# An antibody Fv against a DUF982 protein

The target is a DUF982 domain-containing protein from Pseudorhizobium, possibly a single domain of it, and the binder is an antibody Fv. A structure prediction model supplies every structure and binding outcome here; none is measured.

Target sequence: MRDLCFLAPVPIVVGVGYPAQIESVLGATAFLNDRPSWQRDRLYSLALKACRAALAGEIEAETARTAFTAFARRHGLLAYEDDHLPAILTDAPADARQPV

Starting design: VH: EVQLQQSGPELVQPGASVKISCKTSGYDFKKSVMHWVKQSHGKSLEWIGGISAYNGVASYKQSFKDKATLTVDKSSSTAYMELNSLTSEDSAVYYCATTDLDYWGQGTLVTVSA VL: DILLTQSPAILSVSPGERVSFSCRASQSVYFFLHWFQQRINGSPRLLIEYADILASGIPSRFSGSGSGTDFTLTINSVESEDIADYYCQQTDRRVQTFGSGTKLEIK

Computed backbone of the complex, before any changes:
């Protein structure tokens, strides 16, 4: 079974040592399986179903990517890396990233 | 805050071309897919196509394949749609929207007049 | 392309009434069906994603149900600000499609 590459990666912000981005349906599935219980809401369940359906060849990888992105957005897991944001990260203490 | 700001209204003659811009902010444009949607007056929404801002690859609904050209400029976080060979049937409001259509631009009115 | 048939074309109800909008797909779209509101002169606004998940910032009087080919949007108690056109959209296929819309009028 191929891991079904995304048309665009999904940029993720979680602790040190996590991948900076999710590039495939298989990567998204692994990330979802590692989520703590408080993130396992209804949108989590639907994103996981979409990823499993894509792995089964029932839907396209892009369809799964959009469902996964919706989950990540809901839980504040998307990294914001455009020309407006990079300076926010430079001097952050151990606390959360500055809002934009 | 995610924002998609489109260029202003266009009044053009038949046979001309227009290029609509969609400037984005508040998210990682370079790792996203942008969609374009047409809405003729009093009619439903029609998907035109989408483009990955990551690699520039576009896909189109068949009926728009020879009408629209989608491009992106990563350095300005801006997506573009060019419409060519305009006719009165192309008069519509055109929207840009994010991957799952969660965020929409304000729309760009294109009026093609004889 | 997947055809989405919305019915009825126009709903006319009184404030406080419960109203339901129907969307039927020509082929199964599983749960990849979304609902949008469009007020006059406005951009579409996402109400319901993935058949039954309320979008961020949308009042709880809105709900969605269904899967496969038959989907319903419900407003439990209609308010005057709900005057708008309502569209369903499928994203199961690469070529996305929208329904023809249902106009909600308040008596």
């Amino acid at each position: 079974m191929r891991d079904l590459c995304f048309l665009a990666p999904v940029p993720i912000v979680v602790g040190v040592g996590y991948p900076a981005q999710i590039e495939s349906v298989l990567g998204a599935t692994a990330f979802l399986n590692d989520r703590p219980s408080w993130q396992r809401d209804r949108l989590y369940s639907l994103a996981l179903k979409a990823c499993r359906a894509a792995l089964a060849g029932e839907i396209e990888a892009e369809t799964a990517r959009t469902a996964f992105t919706a989950f990540a957005r809901r839980h504040g897991l998307l990294a914001y890396e455009d020309d407006h944001l990079p300076a926010i990260l430079t001097d952050a203490p151990a606390d959360a990233r500055q809002p934009v | 805050e995610v924002q998609l700001q489109q260029s202003g209204p266009e009044l053009v003659q038949p046979g001309a071309s227009v290029k609509i811009s969609c400037k984005t902010s508040g998210y990682d444009f370079k790792k996203s897919v942008m969609h374009w949607v047409k809405q003729s007056h009093g009619k439903s929404l029609e998907w035109i196509g989408g483009i990955s801002a990551y690699n520039g690859v576009a896909s189109y609904k068949q009926s728009f394949k020879d009408k629209a050209t989608l491009t992106v400029d990563k350095s300005s976080s801006t997506a573009y749609m060019e419409l060519n060979s305009l006719t009165s049937e192309d008069s519509a409001v055109y929207y840009c929207a994010t991957t799952d259509l969660d965020y929409w631009g304000q729309g760009t009115l294109v009026t093609v007049s004889a | 392309d997947i055809l989405l048939t919305q019915s009825p074309a126009i709903l006319s109800v009184s404030p406080g009434e419960r109203v339901s909008f129907s969307c039927r797909a020509s082929q199964s779209v599983y749960f990849f069906l979304h609902w949008f509101q469009q007020r006059i002169n406005g951009s579409p606004r996402l109400l319901i994603e993935y058949a039954d998940i309320l979008a961020s910032g949308i009042p709880s009087r809105f709900s969605g149900s269904g899967s496969g080919t038959d989907f319903t949007l419900t407003i439990n108690s209609v308010e005057s600000e709900d005057i708008a056109d309502y569209y369903c959209q499928q994203t199961d296929r690469r070529v996305q499609t929208f329904g023809s819309g249902t106009k909600l009028e308040i008596k």

Residues are numbered sequentially along each chain, not by an antibody scheme.

The light chain lies against the target's helices. Light-chain F31, F32, Y50 and I53 cover a largely nonpolar surface that includes target L43, L46, A50, I59 and A67, and light-chain D52 pairs with target R42. In CDR-H3, heavy-chain T99 and D100 rest on target T66, while heavy-chain D100 and D102 both form salt bridges with target R73. CDR-H1 and CDR-H2 reach the target's L7–P11 stretch, Q21, Y80 and E81.

Each step mutates the parent, the best design so far, and is compared with it.

## The heavy-chain loops and the light-chain aromatics

Step 1. Predicted affinity after heavy-chain Y27H and S52M turns out much lower. In the parent, heavy-chain Y27 leans on target Y80, and heavy-chain S52 sits against target L7, hydrogen bonding to its backbone. Histidine offers a smaller ring, and methionine replaces the hydroxyl with a longer nonpolar chain. Either could be costly, but the variant has no reliable pose to examine. The parent stays.

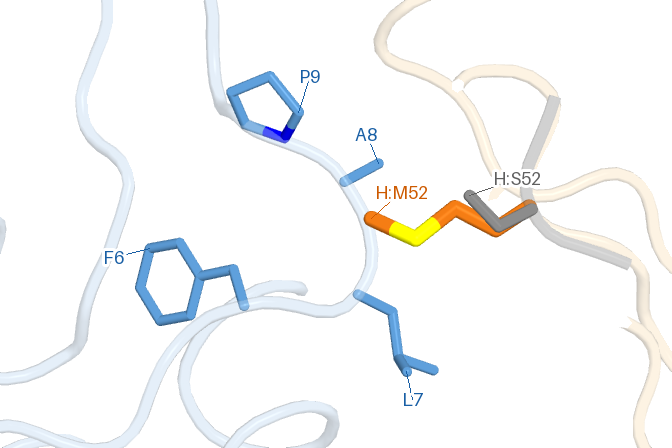
Heavy-chain S52M laid onto the parent's pose near target L7, A8 and P9, with the old side chain gray, the new one orange and target residues blue. In every panel, a dashed line is a polar contact in that particular model; the text follows the consensus of the predictions, so the two can differ.

Step 2. With heavy-chain T99E and light-chain Y30F, the modelled interface is plausibly far less stable. Heavy-chain T99 touches target T66, whereas light-chain Y30 has no consistent contact. Glutamate adds length and charge in CDR-H3, where room may be limited, but the model cannot place the variant with confidence and the cause stays open. Both mutations are dropped.

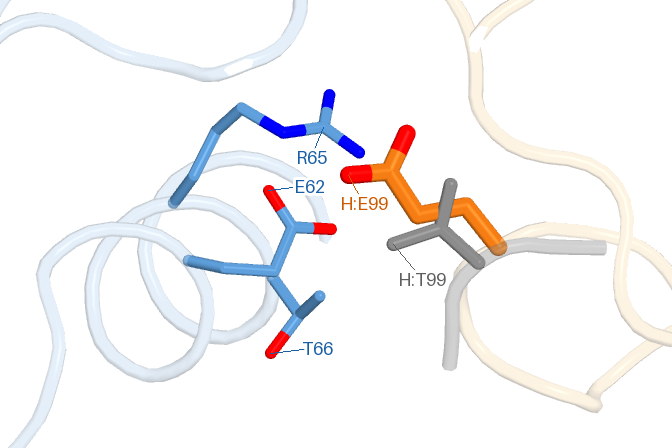
Heavy-chain T99E laid onto the parent's pose beside target E62, R65 and T66.

Step 3. Heavy-chain S52G with light-chain Y50F is expected to lower affinity sharply. Light-chain Y50, in CDR-L2, lies on target L43, L46 and A67 and hydrogen bonds to the A67 backbone. Both mutations remove a hydroxyl from a residue that bonds to target backbone, which may explain why no dependable pose emerges. Neither is kept.

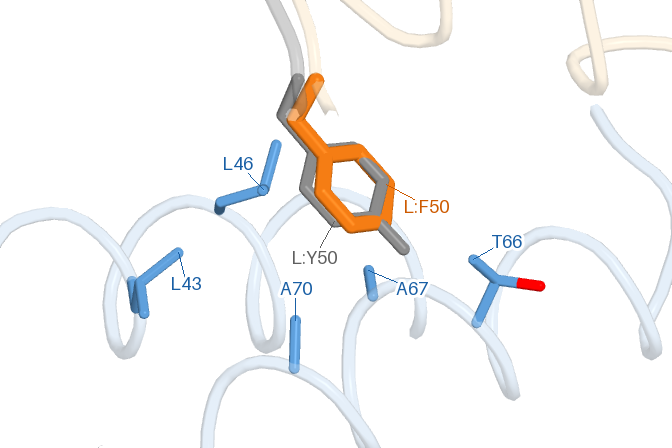
Light-chain Y50F among target L43, L46, T66, A67 and A70.

Step 4. The prediction for heavy-chain G26T alone is severely impaired binding. This CDR-H1 glycine only grazes target Y80, so contacts do not explain the loss of a convincing pose. Glycine allows backbone angles that branched threonine resists, and the loop may depend on that freedom. G26 stays.

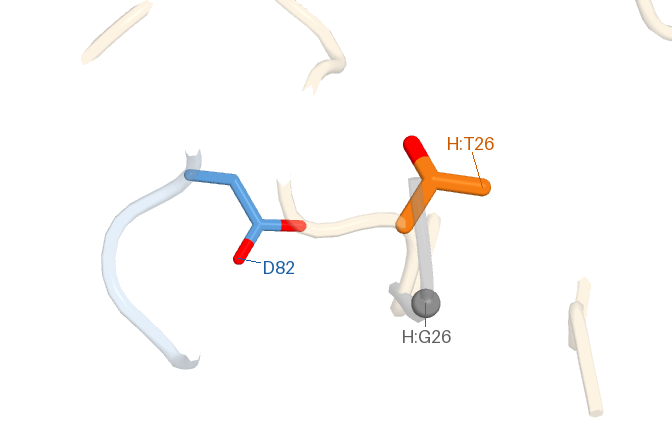
Heavy-chain G26T laid onto the parent's pose near target D82.

Step 5. Versus the parent, the variant with heavy-chain F29H and light-chain Y50V is probably the weaker binder, by the model's estimate. Heavy-chain position 29 has no regular target contact before or after. Light-chain V50 touches only target A70, giving up the tyrosine's packing and hydrogen bond. The pose shifts: new contacts appear, including a salt bridge from heavy-chain D100 to target R65, but heavy-chain K31 loses target P11 and Q21. Valine may be too small to cover the helical surface, although F29H could also disturb its own loop. The parent is unchanged.

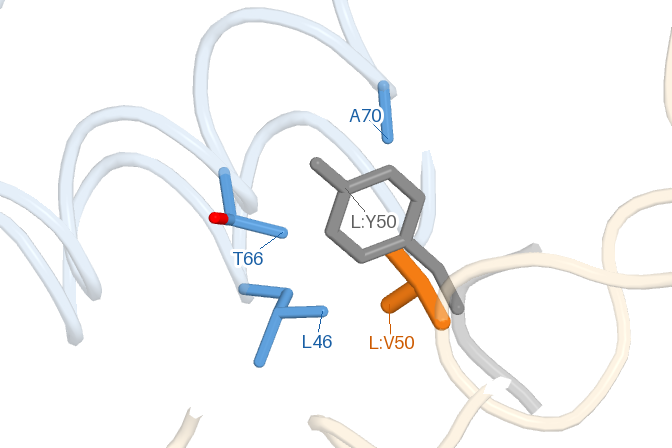
Light-chain Y50V near target L46, T66 and A70, with the old binder laid onto the new pose.

Step 6. For heavy-chain V33E with light-chain F32S, the computed call is strongly unfavorable. Heavy-chain V33 lightly brushes target L7, A8, E62 and R65, and light-chain F32 covers target A50, I59 and T63. No trustworthy pose results. Serine would leave that patch uncovered, and glutamate would bring a charge near both nonpolar residues and another acid. The pair is discarded.

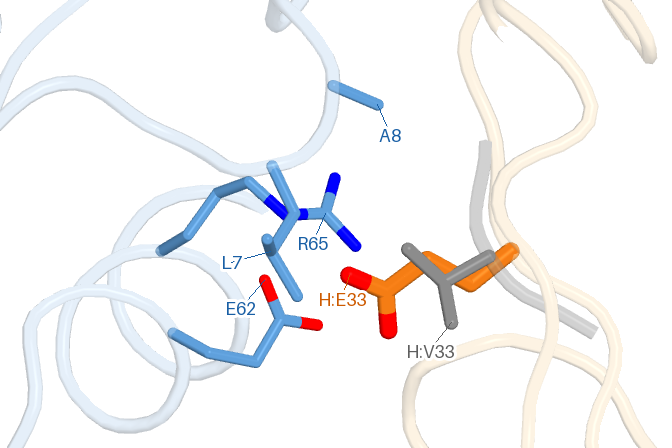
Heavy-chain V33E laid onto the parent's pose among target L7, A8, E62 and R65.

## The edges of the interface

Step 7. Following heavy-chain D28N and light-chain D52E, computed affinity turns out higher. Heavy-chain D28 sits against target E81, placing two negative charges together. Neutral N28 removes that pairing and rests on target P11. Light-chain E52 keeps the salt bridge with target R42, and heavy-chain K31 gains a backbone hydrogen bond to target R65. Relief of repulsion is a reasonable explanation, though the two mutations are not tested separately. Both enter the parent.

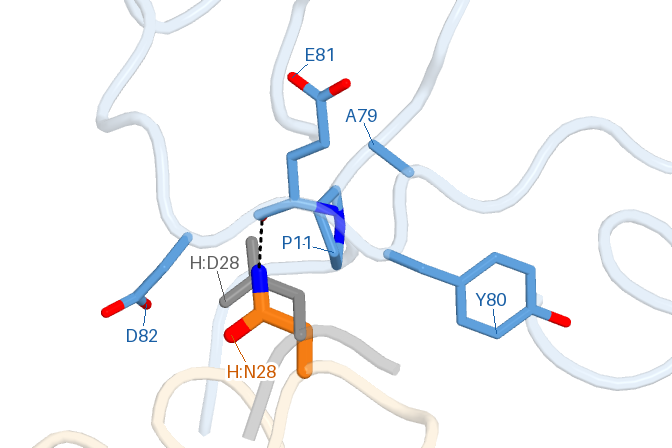
Heavy-chain D28N beside target P11, Y80, E81 and D82.

Step 8. After heavy-chain Y54M and light-chain E49W, the predicted interface is plausibly much less stable. Heavy-chain Y54 lays its ring on target A8 and P9, while light-chain E49, a framework residue, skims target L43, A70 and R74. Methionine lacks a flat face to set against proline, and tryptophan may crowd the helices. With no well-defined pose, these remain guesses. Neither mutation is retained.

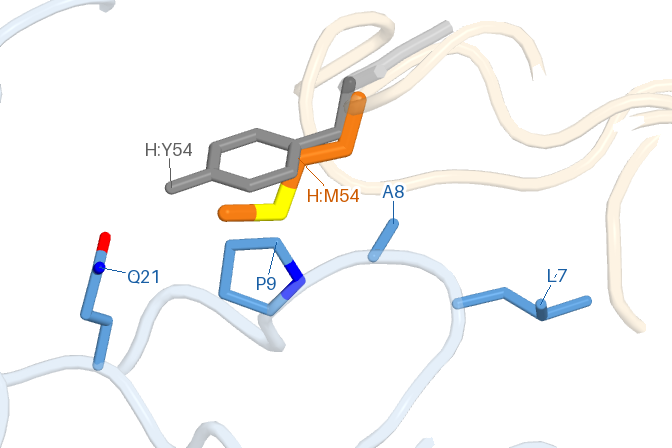
Heavy-chain Y54M laid onto the parent's pose near target L7, A8, P9 and Q21.

## CDR-H3 and the surrounding polar contacts

Step 9. Heavy-chain T99D with D102F is expected to raise affinity. Heavy-chain position 99 trades packing on target T66 for a salt bridge with target R65. Position 102 does the reverse, exchanging its salt bridge with target R73 for packing against that residue, whose flat guanidinium group and long stem suit an aromatic ring. Heavy-chain K31 loses its backbone bond to R65. Aspartate may fit at 99 because it is short, though the glutamate of step 2 came with a different partner mutation. Both mutations carry forward.

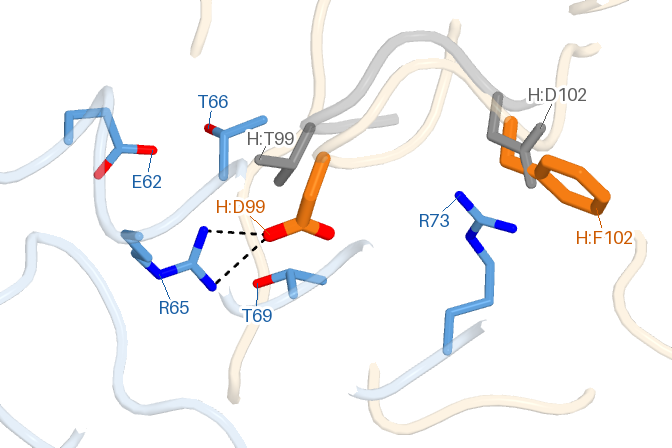
Heavy-chain T99D and D102F facing target E62, R65, T66, T69 and R73.

Step 10. Model output for heavy-chain S32Q with light-chain E52Y shows greatly impaired binding. Heavy-chain S32 has only marginal contact with target A8 and R65, and glutamine may need more space than is available. Tyrosine cannot form the salt bridge to target R42 that both aspartate and glutamate make at light-chain 52. The pose is too uncertain to separate these effects, and the parent stands.

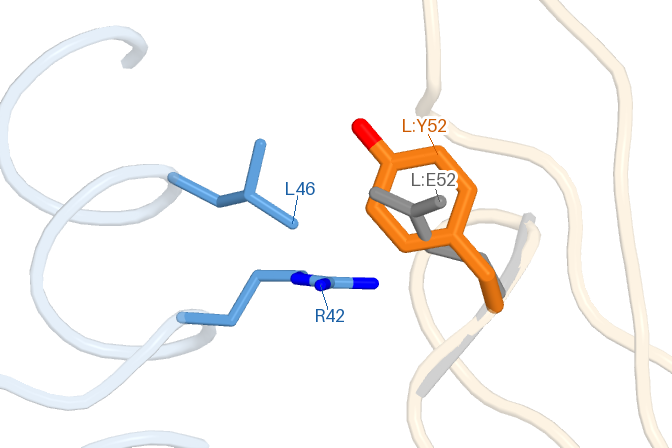
Light-chain E52Y laid onto the parent's pose beside target R42 and L46.

Step 11. Against the parent, heavy-chain N28S is predicted to give about an equally good binder. In the current parent, heavy-chain N28 touches target P11 and Y80, shares a backbone hydrogen bond with Y80 and hydrogen bonds to target D82. Serine keeps only the P11 contact, and heavy-chain K31 loses a salt bridge it now makes with D82. That these losses cost so little suggests that being uncharged matters more at 28 than any particular bond. N28 remains.

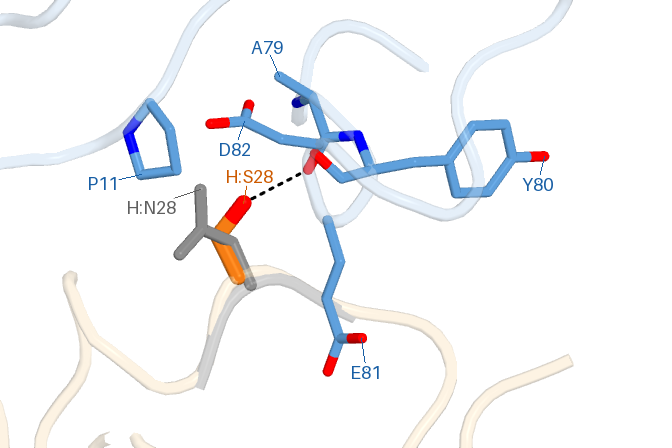
Heavy-chain N28S near target P11, Y80, E81 and D82.

Step 12. Heavy-chain Y54N with D99R receives a strongly unfavorable prediction. Heavy-chain N54 still touches target A8 and P9, with a smaller side chain. Heavy-chain R99 rests on target T66 and gives up the salt bridge with target R65, bringing positive charge to an arginine-bearing helix. Salt bridges from heavy-chain D100 to target R73 and from light-chain R94 to target E60 also vanish, and new light-chain hydrogen bonds to target T63 and T66 evidently do not compensate. Charge reversal is a likely contributor, but Y54N may share the cost. Both are dropped.

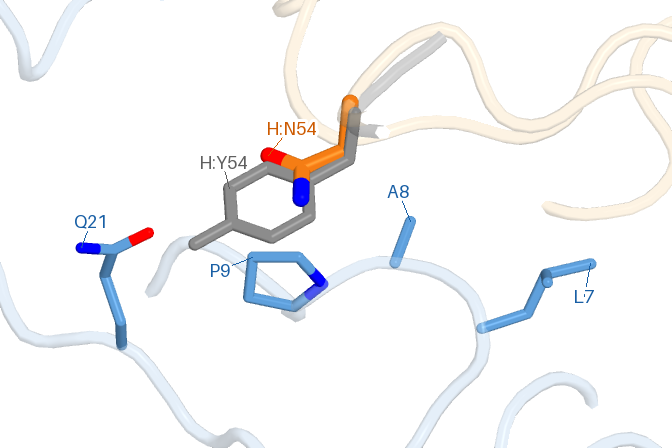
Heavy-chain Y54N beside target L7, A8, P9 and Q21.

Step 13. Modelled affinity following heavy-chain K31N and light-chain F31I turns out lower. Heavy-chain N31 preserves the contacts with target P9, P11 and Q21 but cannot make lysine's salt bridge with target D82. Light-chain I31 holds target L46 without reaching K49 as phenylalanine does. Light-chain I53 also loses contact with L46, and light-chain R94 its packing on target E60. Shorter reach on both chains may explain the decline. The parent keeps both original residues.

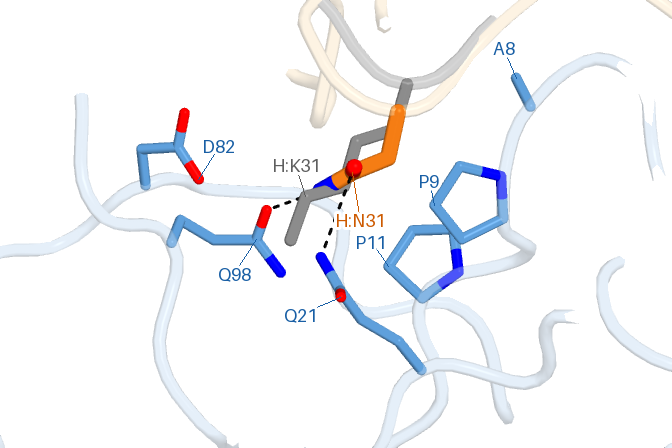
Heavy-chain K31N among target P9, P11, Q21 and D82.

Step 14. With heavy-chain F102G alone, the computed interface is plausibly less stable. Glycine leaves no lasting contact where the ring lay against target R73. Heavy-chain D99 gains packing on target R65, while light-chain I53 loses target L43. This single change supports a real contribution from the ring, although glycine may also loosen CDR-H3. F102 stays.

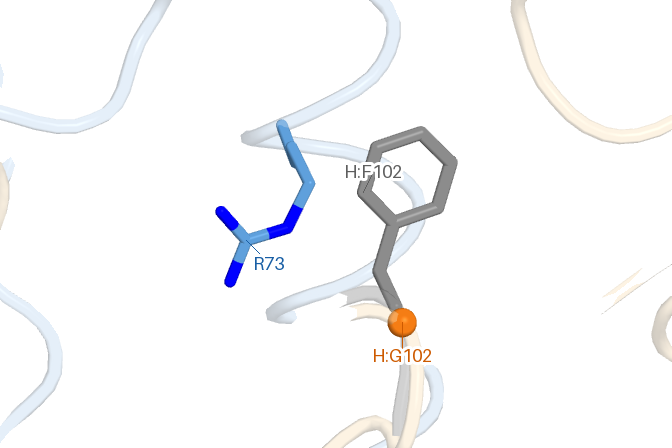
Heavy-chain F102G beside target R73.

Step 15. Heavy-chain D100N is expected to increase affinity. The aspartate's salt bridge with target R73 gives way to hydrogen bonds with R73 and the backbone of target T66. Unlike a carboxylate, an amide can donate a hydrogen bond as well as accept one, and it costs less to bury, which may be the advantage here. Heavy-chain D99 gains a backbone hydrogen bond to R73, and light-chain Y50 bonds to the T66 backbone. The improvement comes even though light-chain E49 loses a salt bridge with R73 and heavy-chain D99 now lies near the like-charged target E62. N100 joins the parent.

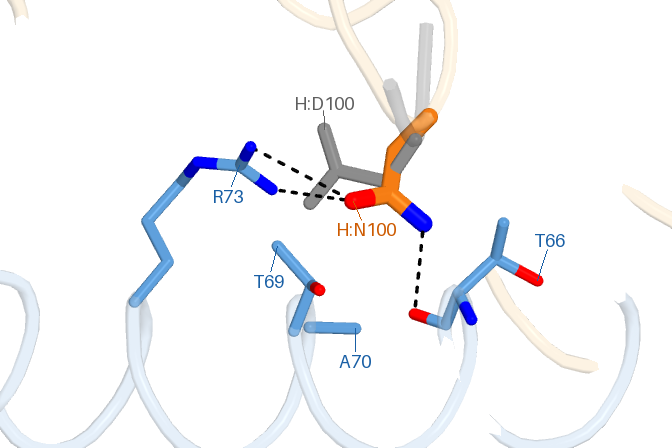
Heavy-chain D100N near target T66, T69, A70 and R73.

Step 16. For heavy-chain K31L with F102D, the model indicates impaired binding. Heavy-chain L31 packs against target P9, P11 and Q21 but forfeits the hydrogen bond to Q21 and the salt bridge with D82. Heavy-chain D102 restores the original salt bridge with target R73 in place of ring packing. Backbone hydrogen bonds from heavy-chain N28 to target Y80 and heavy-chain D99 to R73 disappear, while light-chain T91 gains one to target T63. The result fits a preference for lysine at 31 and a ring at 102, without dividing the cost between them. Neither mutation is kept.

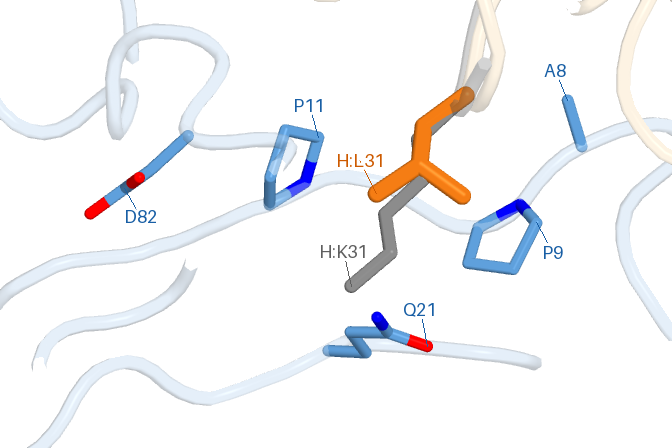
Heavy-chain K31L among target P9, P11, Q21 and D82.

## The whole interface

The best design comes from step 15 and carries heavy-chain D28N, T99D, D100N and D102F with light-chain D52E. It is predicted to bind far better than the starting design, and its modelled interface is confident.

Final design: VH: EVQLQQSGPELVQPGASVKISCKTSGYNFKKSVMHWVKQSHGKSLEWIGGISAYNGVASYKQSFKDKATLTVDKSSSTAYMELNSLTSEDSAVYYCATDNLFYWGQGTLVTVSA VL: DILLTQSPAILSVSPGERVSFSCRASQSVYFFLHWFQQRINGSPRLLIEYAEILASGIPSRFSGSGSGTDFTLTINSVESEDIADYYCQQTDRRVQTFGSGTKLEIK

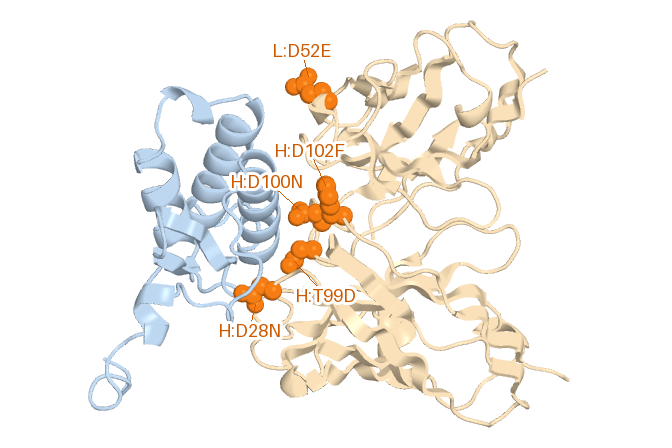
The final complex, with the target pale blue, the binder pale orange and side chains that differ from the start as orange spheres.

The predictions favor a CDR-H3 with varied chemistry against the target's R65–R73 helix: a short acid at heavy-chain 99 for R65, a neutral amide at 100 for R73 and the T66 backbone, and an aromatic ring at 102 against R73. The preferences for N100 over aspartate and F102 over glycine rest on single mutations. An acid is not automatically the best partner for an arginine.

Near the target's acidic E81 and D82, they favor a neutral polar residue at heavy-chain 28, either asparagine or serine, and a lysine at 31 that spans P9 and P11 and reaches Q21 and D82. Along target L7–P9, they favor retaining heavy-chain S52 and Y54. On the helical surface, they favor aromatics at light-chain 31, 32 and 50, with the tyrosine's hydroxyl at 50, and an acid at light-chain 52 for target R42. Most of this evidence comes from paired mutations, so individual assignments are tentative.

The predictions argue against replacing heavy-chain G26 with threonine and, less directly, against an acid at heavy-chain 28, long charged side chains at heavy-chain 99, shrinking the contacting aromatics, and enlarging residues that only skim the target.